Mutating an antibody Fv against a Rhizobium DUF6894 protein

The target was the DUF6894 domain-containing protein of Rhizobium sp. BG4, possibly a single domain of it: MRYFFNVKSEAFDEIDKEGSDFPDVAAAHQEAVRSAREMVAELVLNDDRIDGMRYEIADEANEVVATVWFRDVLKLD

The starting Fv, with each chain numbered sequentially: VH: EVKLVESGGGLVAPGGSLKLSCAASGFTFSDYAMSWVRQTPEKRLEWVAYISKSGRFTYYPDTVKGRFTISRDNAKNTLYLQMSSLKSEDTAIYYCIRNLLGDYYWGQGTTLTVSS VL: DVLMTQTPLSLPVSLGDQASISCRSSQTSSTPLMKRRLEWYLQKPGQSPKLLIYRASNRASGVPDRFSGSGSGTDFTLKISRVEAEDLGVYYCFQGLGPFLTFGGGTKLEIK

Backbone model:
């Protein structure tokens, strides 16, 4: 199944027009978590803000089926 | 046809101020976030400012934070960069950028020279 | 500071040569979703930078097929199969994440 990995925040939208194929939403969600960790690491090393950044994963019907908040991929506590 | 035309560059003494403008046409200006990127005499490209499509959110690298202010007037299709406390290292060609992943559109540039 | 490292800084060639330019992200690995943010630009003398390659490997409209982009992990490569005079200039790799734009240091492609 094809899923679209849009990056969203209050300040910007980056729409994934190509999409990627995964067996199910759980696999797509896991990939988004991995990618978000890489993006957060880059942002932290550049002293950049995260500012409510998230993946909104959409299906081919353009329905949002999962959300991964960049803040939530950090292990804090 | 998308056009971005920068203006307002020139020669300024250190510590001086200058305001750049970028006139946009050929697209719906208020639908896009905008950026300024500069090119140093050494040909390095450096991001210097970002503004959201509504103008509510702005971002700067530490090198210019507190000295540069990006703004926009969506009614006039114009992007601005107010620069103050200018240093010799601010000497560069300044490009206006329409932000879109895979389709960043660059203006023609306007040159700022900061020299005593 | 996390930068993209671009090599070589200067690449002298003869016309008709193959040329190869490397760009390395500061991270040790990159997911497929991160690779989609890698772009290549060419700046000819007196011009602004122009898009050559987006999403690491897709040629922009009007870009000849002698240009190709590839990438694995944090390492990305731009290749020119047969250099022509119109290809001379400075090449930049680029990644954008929302407001945050990061550029490689540039590679000057020039005649030997």
């Amino acid at each position: 199944m094809r899923y679209f990995f849009n990056v969203k925040s209050e300040a910007f939208d980056e729409i994934d027009k190509e999409g990627s194929d995964f067996p199910d939403v759980a696999a797509a969600h896991q990939e988004a978590v991995r990618s978000a960790r890489e993006m957060v690491a880059e942002l932290v090393l550049n002293d950049d803000r995260i500012d409510g950044m998230r993946y909104e994963i959409a299906d081919e019907a353009n329905e949002v089926v999962a959300t991964v908040w960049f803040r939530d991929v950090l292990k804090l506590d | 046809e998308v056009k971005l035309v920068e203006s307002g560059g020139g020669l300024v003494a250190p510590g001086g101020s200058l305001k750049l403008s970028c006139a946009a046409s050929g697209f719906t200006f208020s639908d896009y976030a905008m950026s300024w990127v500069r090119q140093t005499p050494e040909k390095r490209l450096e991001w210097v400012a970002y503004i959201s499509k509504s103008g509510r959110f702005t971002y700067y690298p530490d090198t210019v934070k507190g000295r540069f202010t990006i703004s926009r007037d969506n009614a006039k299709n114009t992007l601005y960069l107010q620069m103050s406390s200018l240093k010799s290292e601010d000497t560069a060609i300044y490009y206006c950028i329409r932000n879109l992943l895979g389709d960043y559109y660059w203006g023609q540039g306007t040159t700022l020279t900061v020299s005593s | 500071d996390v930068l993209m490292t671009q090599t070589p800084l200067s690449l002298p060639v003869s016309l008709g040569d193959q040329a190869s330019i490397s760009c390395r992200s500061s991270q040790t690995s990159s997911t497929p979703l991160m690779k989609r943010r890698l772009e290549w630009y060419l700046q000819k003398p007196g011009q602004s930078p122009k898009l050559l390659i987006y999403r690491a490997s897709n040629r922009a409209s009007g870009v000849p097929d002698r240009f190709s982009g590839s990438g694995s992990g944090t390492d990305f490569t731009l290749k020119i199969s047969r250099v022509e005079a119109e290809d001379l200039g400075v090449y930049y790799c680029f990644q954008g994440l929302g407001p945050f734009l990061t550029f490689g240091g540039g590679t000057k492609l020039e005649i030997k």

All structures and binding effects described here were computed, not measured.

1. The first variant combined VH Phe57Lys/VL Arg36Ser, and the modelled interface deteriorated sharply from the starting design, our initial reference. Phe57 had rested against target Glu10 and Ala11. Arg36 had formed a salt bridge with target Asp16 and hydrogen bonds to Gly19 and Ser20. No reliable pose emerged, and either substitution could have been responsible.

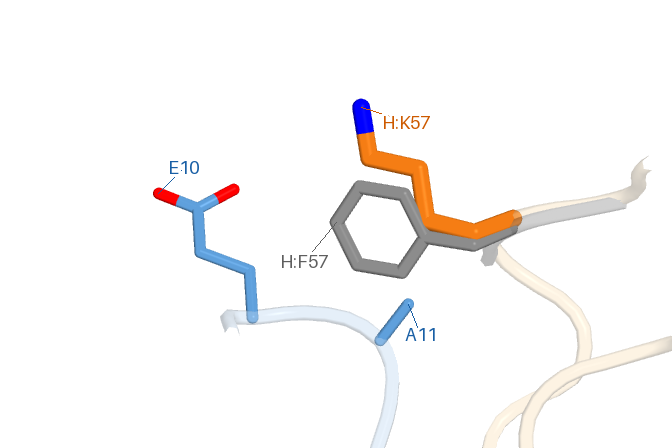
VH Phe57Lys laid onto the earlier pose near target Glu10 and Ala11, with the old side chain gray, the new one orange and target residues blue. Dashes in these pictures mark polar contacts in a single prediction; only those that persist from model to model count as bonds in the text.

2. With VH Tyr59Phe/VL Leu33Ser, the modelled interface improved, giving a new reference. Without its hydroxyl, VH residue 59 extended its packing from target Ala11 to Phe12 and Asp48. VL residue 33 exchanged packing against target Phe5, Glu31, Ser35 and Tyr55 for a hydrogen bond to Ser35. New hydrogen bonds also reached target Glu42 and Asn46, suggesting a broader adjustment.

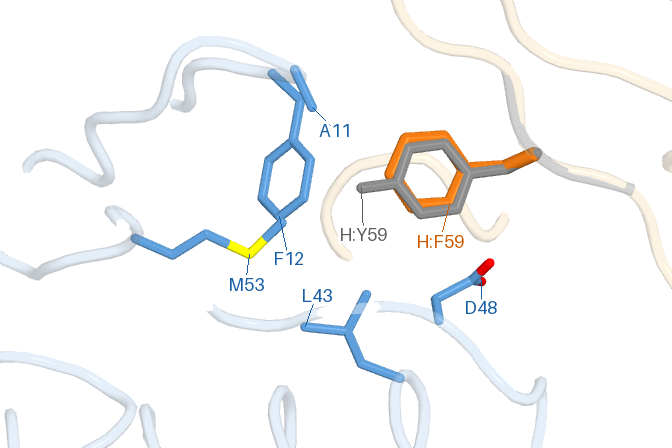
VH Tyr59Phe near target Ala11, Phe12 and Asp48, with the old binder laid onto the new pose.

3. VL Ser30Arg/Arg37Lys made the modelled interface deteriorate badly. Ser30 had hydrogen-bonded to target Glu31, while Arg37 had engaged both Glu14 and Tyr55. Lysine keeps the charge but offers fewer hydrogen-bonding directions, and arginine is far bulkier than serine. With no dependable pose, both explanations remained conjecture.

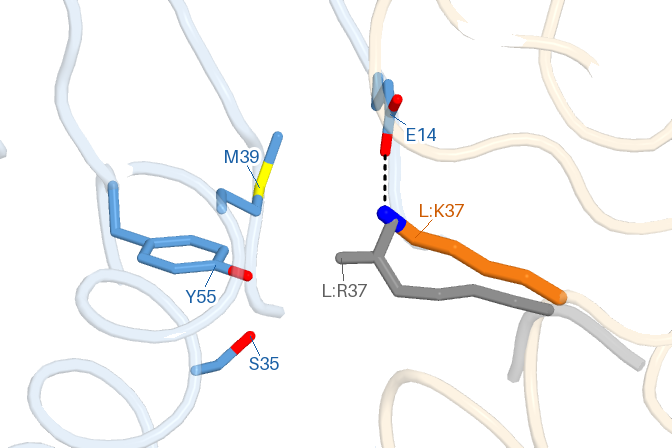
VL Arg37Lys with target Glu14, Ser35, Met39 and Tyr55.

4. Next came VL Tyr54Lys alone. The modelled interface improved, and this became the reference. The framework tyrosine had made no lasting target contact, whereas lysine formed a salt bridge with target Glu18. An extra positive charge beside this acidic loop probably explained the gain.

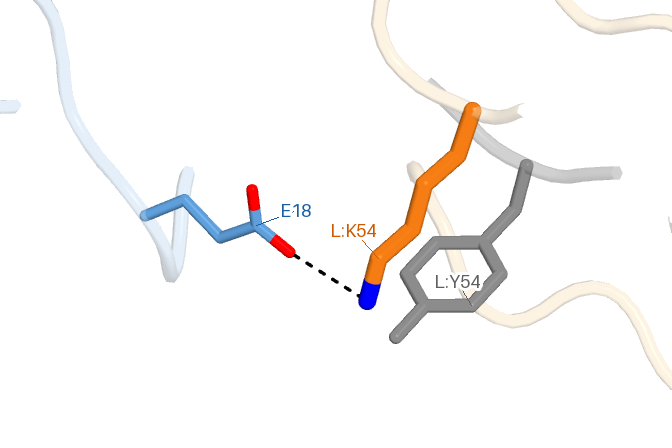
VL Tyr54Lys with target Glu18.

5. Under VH Ser52Met/Leu101Ala, the modelled interface deteriorated severely. Ser52 had only grazed target Glu10 and Ala11, and Leu101 had lain against Glu14. Methionine may have crowded the loop, or alanine removed useful packing, but there was no trustworthy pose to inspect.

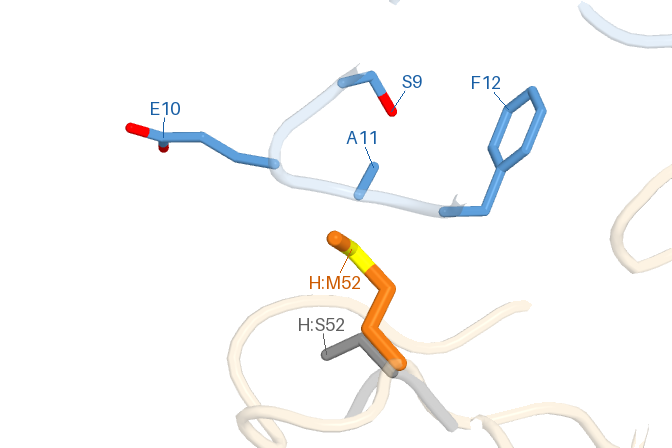
VH Ser52Met laid onto the earlier pose near target Glu10, Ala11 and Phe12.

6. For VH Phe57Tyr/VL Ser29Leu/VL Phe100Tyr, the modelled interface improved, and all three were carried forward. Tyr57 kept its packing and added a hydrogen bond to target Glu10. Tyr100 left target Glu42 and Leu43, stayed against Asn46 and hydrogen-bonded to Asp48. Leu29 gave up serine's hydrogen bond to target Glu38. Two hydroxyls meeting carboxylates offered a plausible explanation, though neither was tested separately.

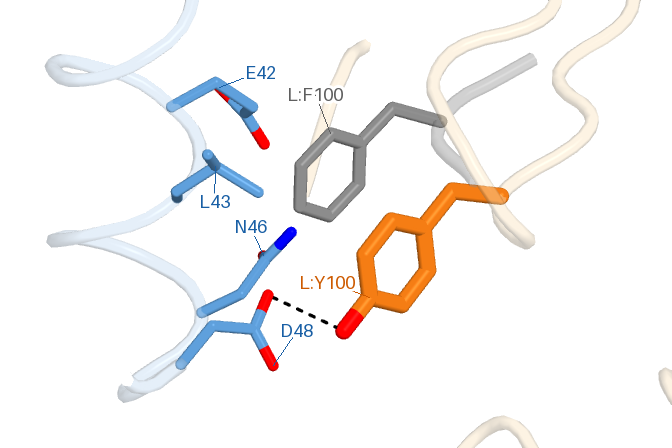
VL Phe100Tyr with target Glu42, Leu43, Asn46 and Asp48.

7. When VL Gly98Leu was tried singly, the modelled interface deteriorated. In this CDR-L3 position, glycine had made a backbone hydrogen bond to target Glu14. Leucine touched target Phe12 and Glu14 but lost that bond, apparently a poor exchange in this loop setting.

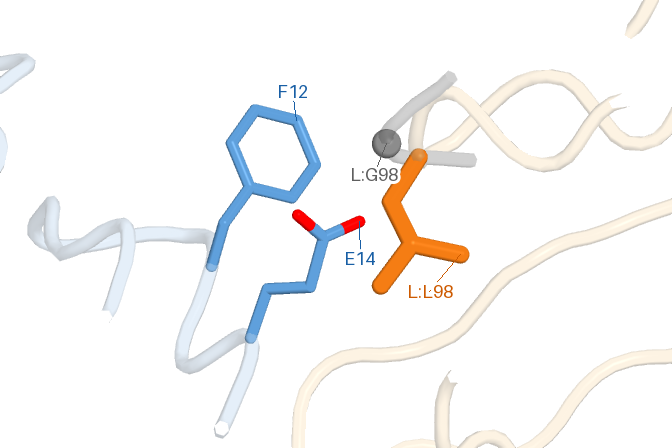
VL Gly98Leu with target Phe12 and Glu14.

8. VH Lys53Tyr/VL Leu29Ile/VL Met34Ile brought a large deterioration of the modelled interface. Lys53 and Leu29 had made only glancing contacts, but Met34 had nestled against target Ser35, Glu38 and Met39. The pose shifted, and none of the replacements held a contact. Branched isoleucine may have suited that helix less than flexible methionine.

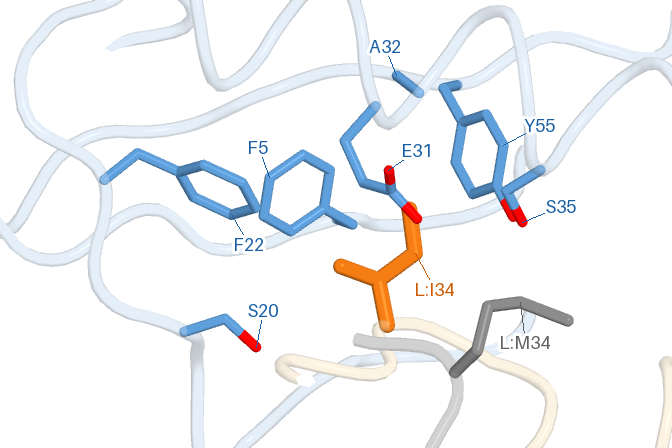
VL Met34Ile near target Phe5, Glu31 and Ser35, with the old binder laid onto the new pose.

9. With VL Arg36Ser/Lys54Tyr/Gly98Leu, the modelled interface again deteriorated greatly. The salt bridges from Arg36 to target Asp16 and from Lys54 to Glu18 disappeared. Leu98 touched target Phe12 but lacked the backbone bond to Glu14. Stripping two positive charges from beside the acidic loop probably contributed.

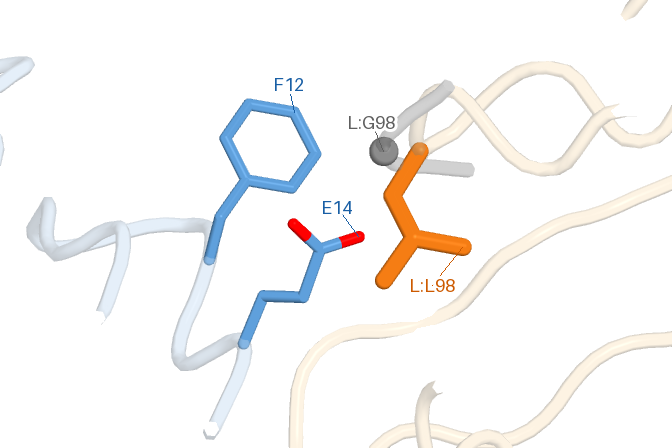
VL Gly98Leu with target Phe12 and Glu14.

10. VH Tyr50Arg/VL Thr31Ala/VL Pro32Leu left the modelled interface much deteriorated. Residue 50 traded packing on target Phe12 for a salt bridge to Glu42. Ala31 lost threonine's hydroxyl, keeping a backbone bond to target Glu31, while Leu32 spread from Glu31 onto Phe5, Ala32, Ser35 and Tyr55. These attractive-looking contacts belonged to a different pose, so they were not simple additions.

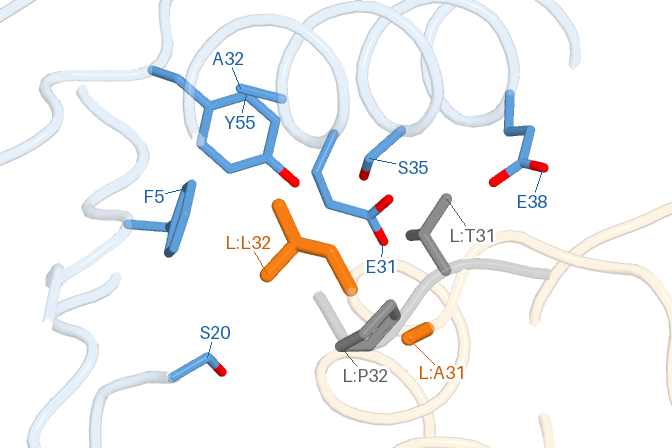
VL Pro32Leu/Thr31Ala with target Phe5, Glu31, Ser35 and Tyr55.

11. After VL Arg55Lys, the modelled interface was essentially unchanged, and the reference stayed. Lysine retained the packing and salt bridge at target Glu18 while losing Asp16 and Ser20. The Glu18 pairing therefore seemed the more important one.

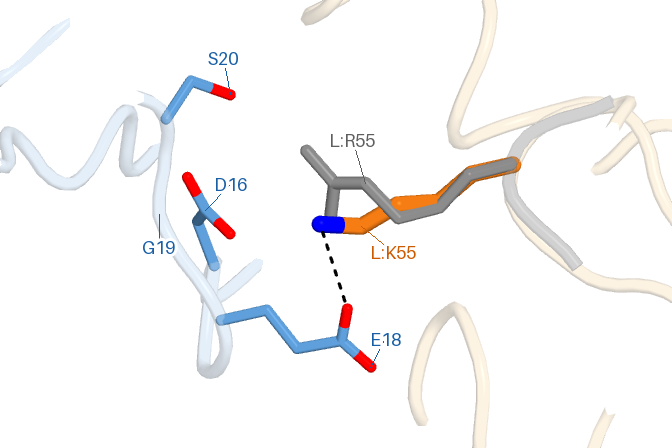
VL Arg55Lys with target Asp16, Glu18 and Ser20.

12. The modelled interface deteriorated steeply with VH Leu101Phe/VL Thr31Pro/VL Tyr100Leu. The original residues had respectively packed against target Glu14, hydrogen-bonded to Glu31 and Ser35, and hydrogen-bonded to Asp48. Two hydroxyls went and a bulky ring arrived, but without a credible pose their effects could not be separated.

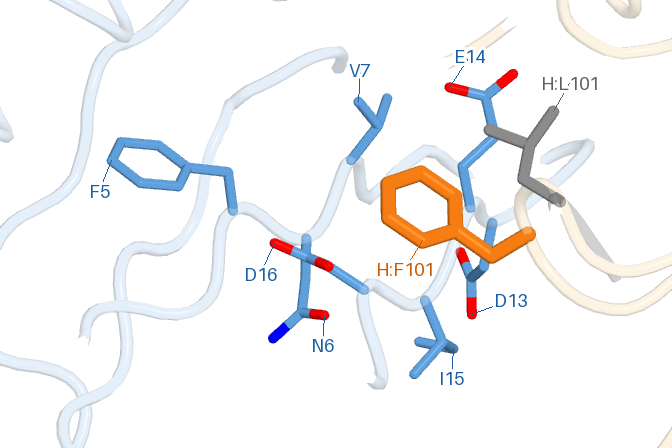
VH Leu101Phe laid onto the earlier pose near target Asp13, Glu14 and Ile15.

13. VH Arg56Ser/VL Pro99Ala also caused a major deterioration of the modelled interface. Arg56 had merely brushed target Glu10, whereas Pro99 had sat against Phe12. No convincing pose remained, and the proline's closer contact made it the likelier suspect.

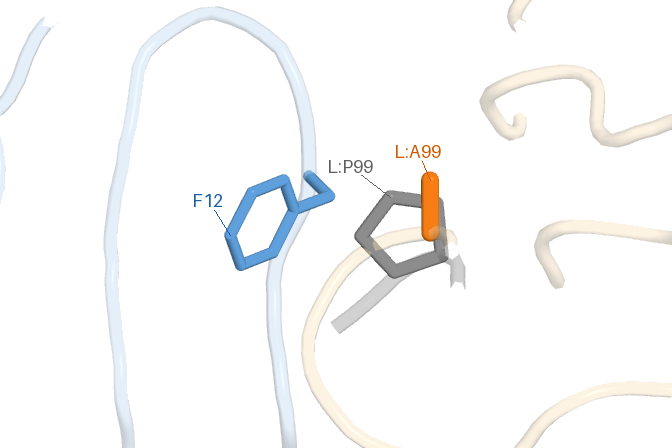
VL Pro99Ala laid onto the earlier pose beside target Phe12.

14. With VH Tyr57Met/VH Leu100Glu/VL Thr31Tyr, the modelled interface deteriorated heavily. Met57 and Tyr31 still packed against the target, but the hydrogen bonds these positions had made to Glu10, Glu31 and Ser35 were gone. Glu100 replaced packing on target Lys17 with a salt bridge, which apparently could not compensate.

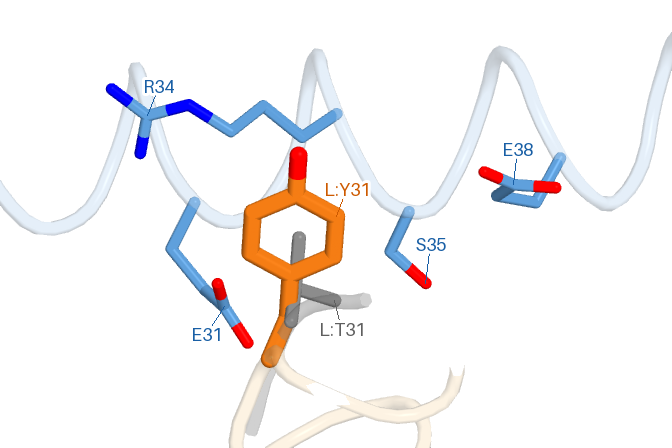
VL Thr31Tyr with target Glu31, Arg34, Ser35 and Glu38.

15. VL Pro99Ala by itself made the modelled interface deteriorate sharply. With no reliable pose, it reproduced the result of variant 13. Proline both touched target Phe12 and restricted the backbone, so beside flexible Gly98 it may have held CDR-L3 in shape.

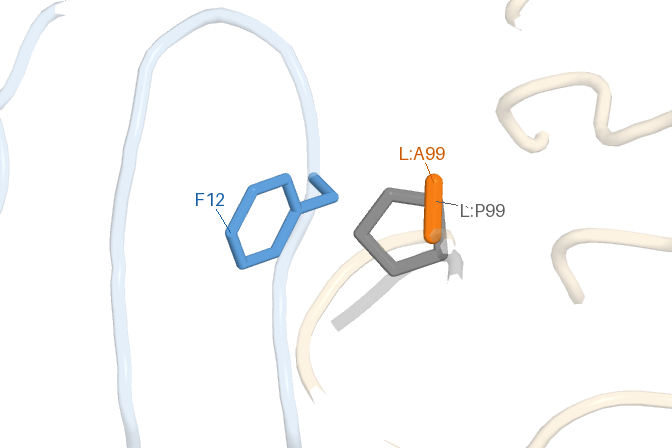
VL Pro99Ala laid onto the earlier pose next to target Phe12.

16. VH Arg56Ser by itself left the modelled interface about level, and was not retained. Its faint contact with target Glu10 vanished, while VH Lys53 gained a salt bridge to Asp13. This arginine appeared dispensable.

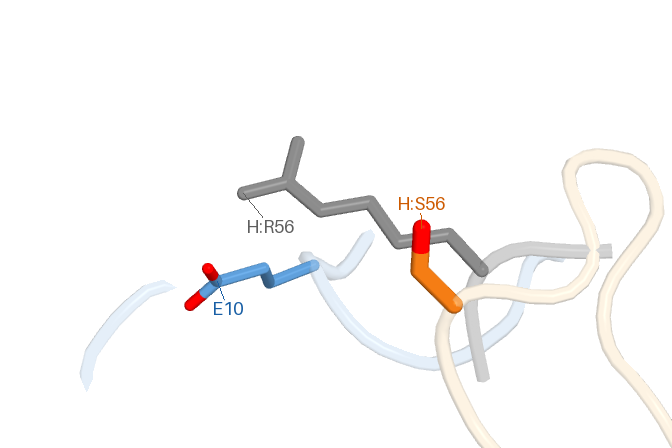
VH Arg56Ser with target Glu10.

17. With VL Leu38Phe/Gly98Leu/Pro99Ala, the modelled interface improved, giving a new reference. Leu98 now kept the backbone bond to target Glu14 and packed among Val7, Phe12, Glu14, Met39, Leu43 and Met53. Ala99 still touched Phe12, and VL residue 38 held no target contact before or after. Two individually harmful mutations thus featured in a gain. Removing proline may have let leucine settle into the hydrophobic patch, although Phe38 could have helped indirectly.

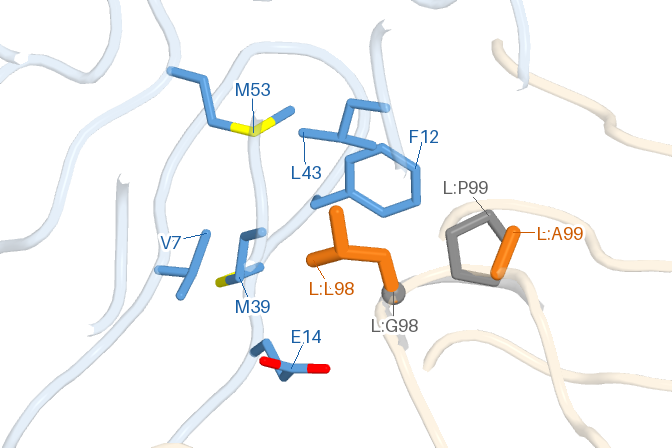
VL Gly98Leu/Pro99Ala with target Val7, Phe12, Glu14, Met39, Leu43 and Met53.

Variant 17, which included the mutations of variants 2, 4 and 6, was best overall, with a confidently modelled interface far improved over the start: VH: EVKLVESGGGLVAPGGSLKLSCAASGFTFSDYAMSWVRQTPEKRLEWVAYISKSGRYTFYPDTVKGRFTISRDNAKNTLYLQMSSLKSEDTAIYYCIRNLLGDYYWGQGTTLTVSS VL: DVLMTQTPLSLPVSLGDQASISCRSSQTLSTPSMKRRFEWYLQKPGQSPKLLIKRASNRASGVPDRFSGSGSGTDFTLKISRVEAEDLGVYYCFQGLLAYLTFGGGTKLEIK

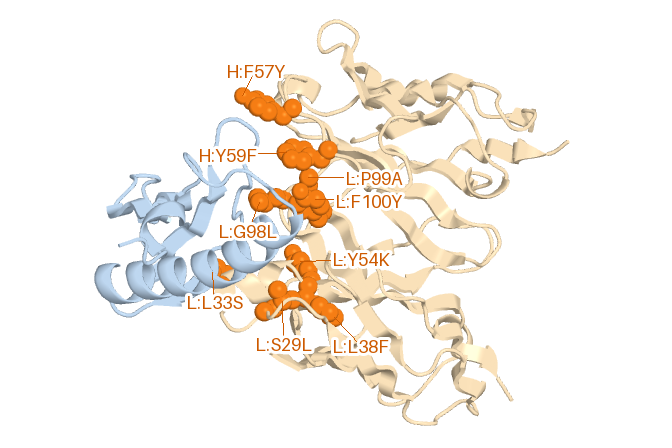
The final complex, with the target pale blue, the binder pale orange and side chains that differ from the start as orange spheres.

What did this target want? The predictions favored positive side chains along its acidic loop: VL Arg37 at Glu14, Arg36 at Asp16, and Lys54 with arginine or lysine at position 55 around Glu18. They favored hydrophobic packing around target Phe12, supplied by VH Tyr50 and Phe59 and by VL Leu98, which helped only in company with Ala99 and Phe38.

The preferred designs also offered hydroxyls to target carboxylates: VH Tyr57 to Glu10, VL Tyr100 to Asp48, and small VL Ser30, Thr31 and Ser33 to Glu38 and Glu31, with VL Met34 lying along that helix. Most of these preferences came from combined mutations and remained tentative.

The predictions argued against removing charge beside the acidic loop, sacrificing those hydroxyls or the backbone bond to target Glu14, and introducing VL Gly98Leu or Pro99Ala alone.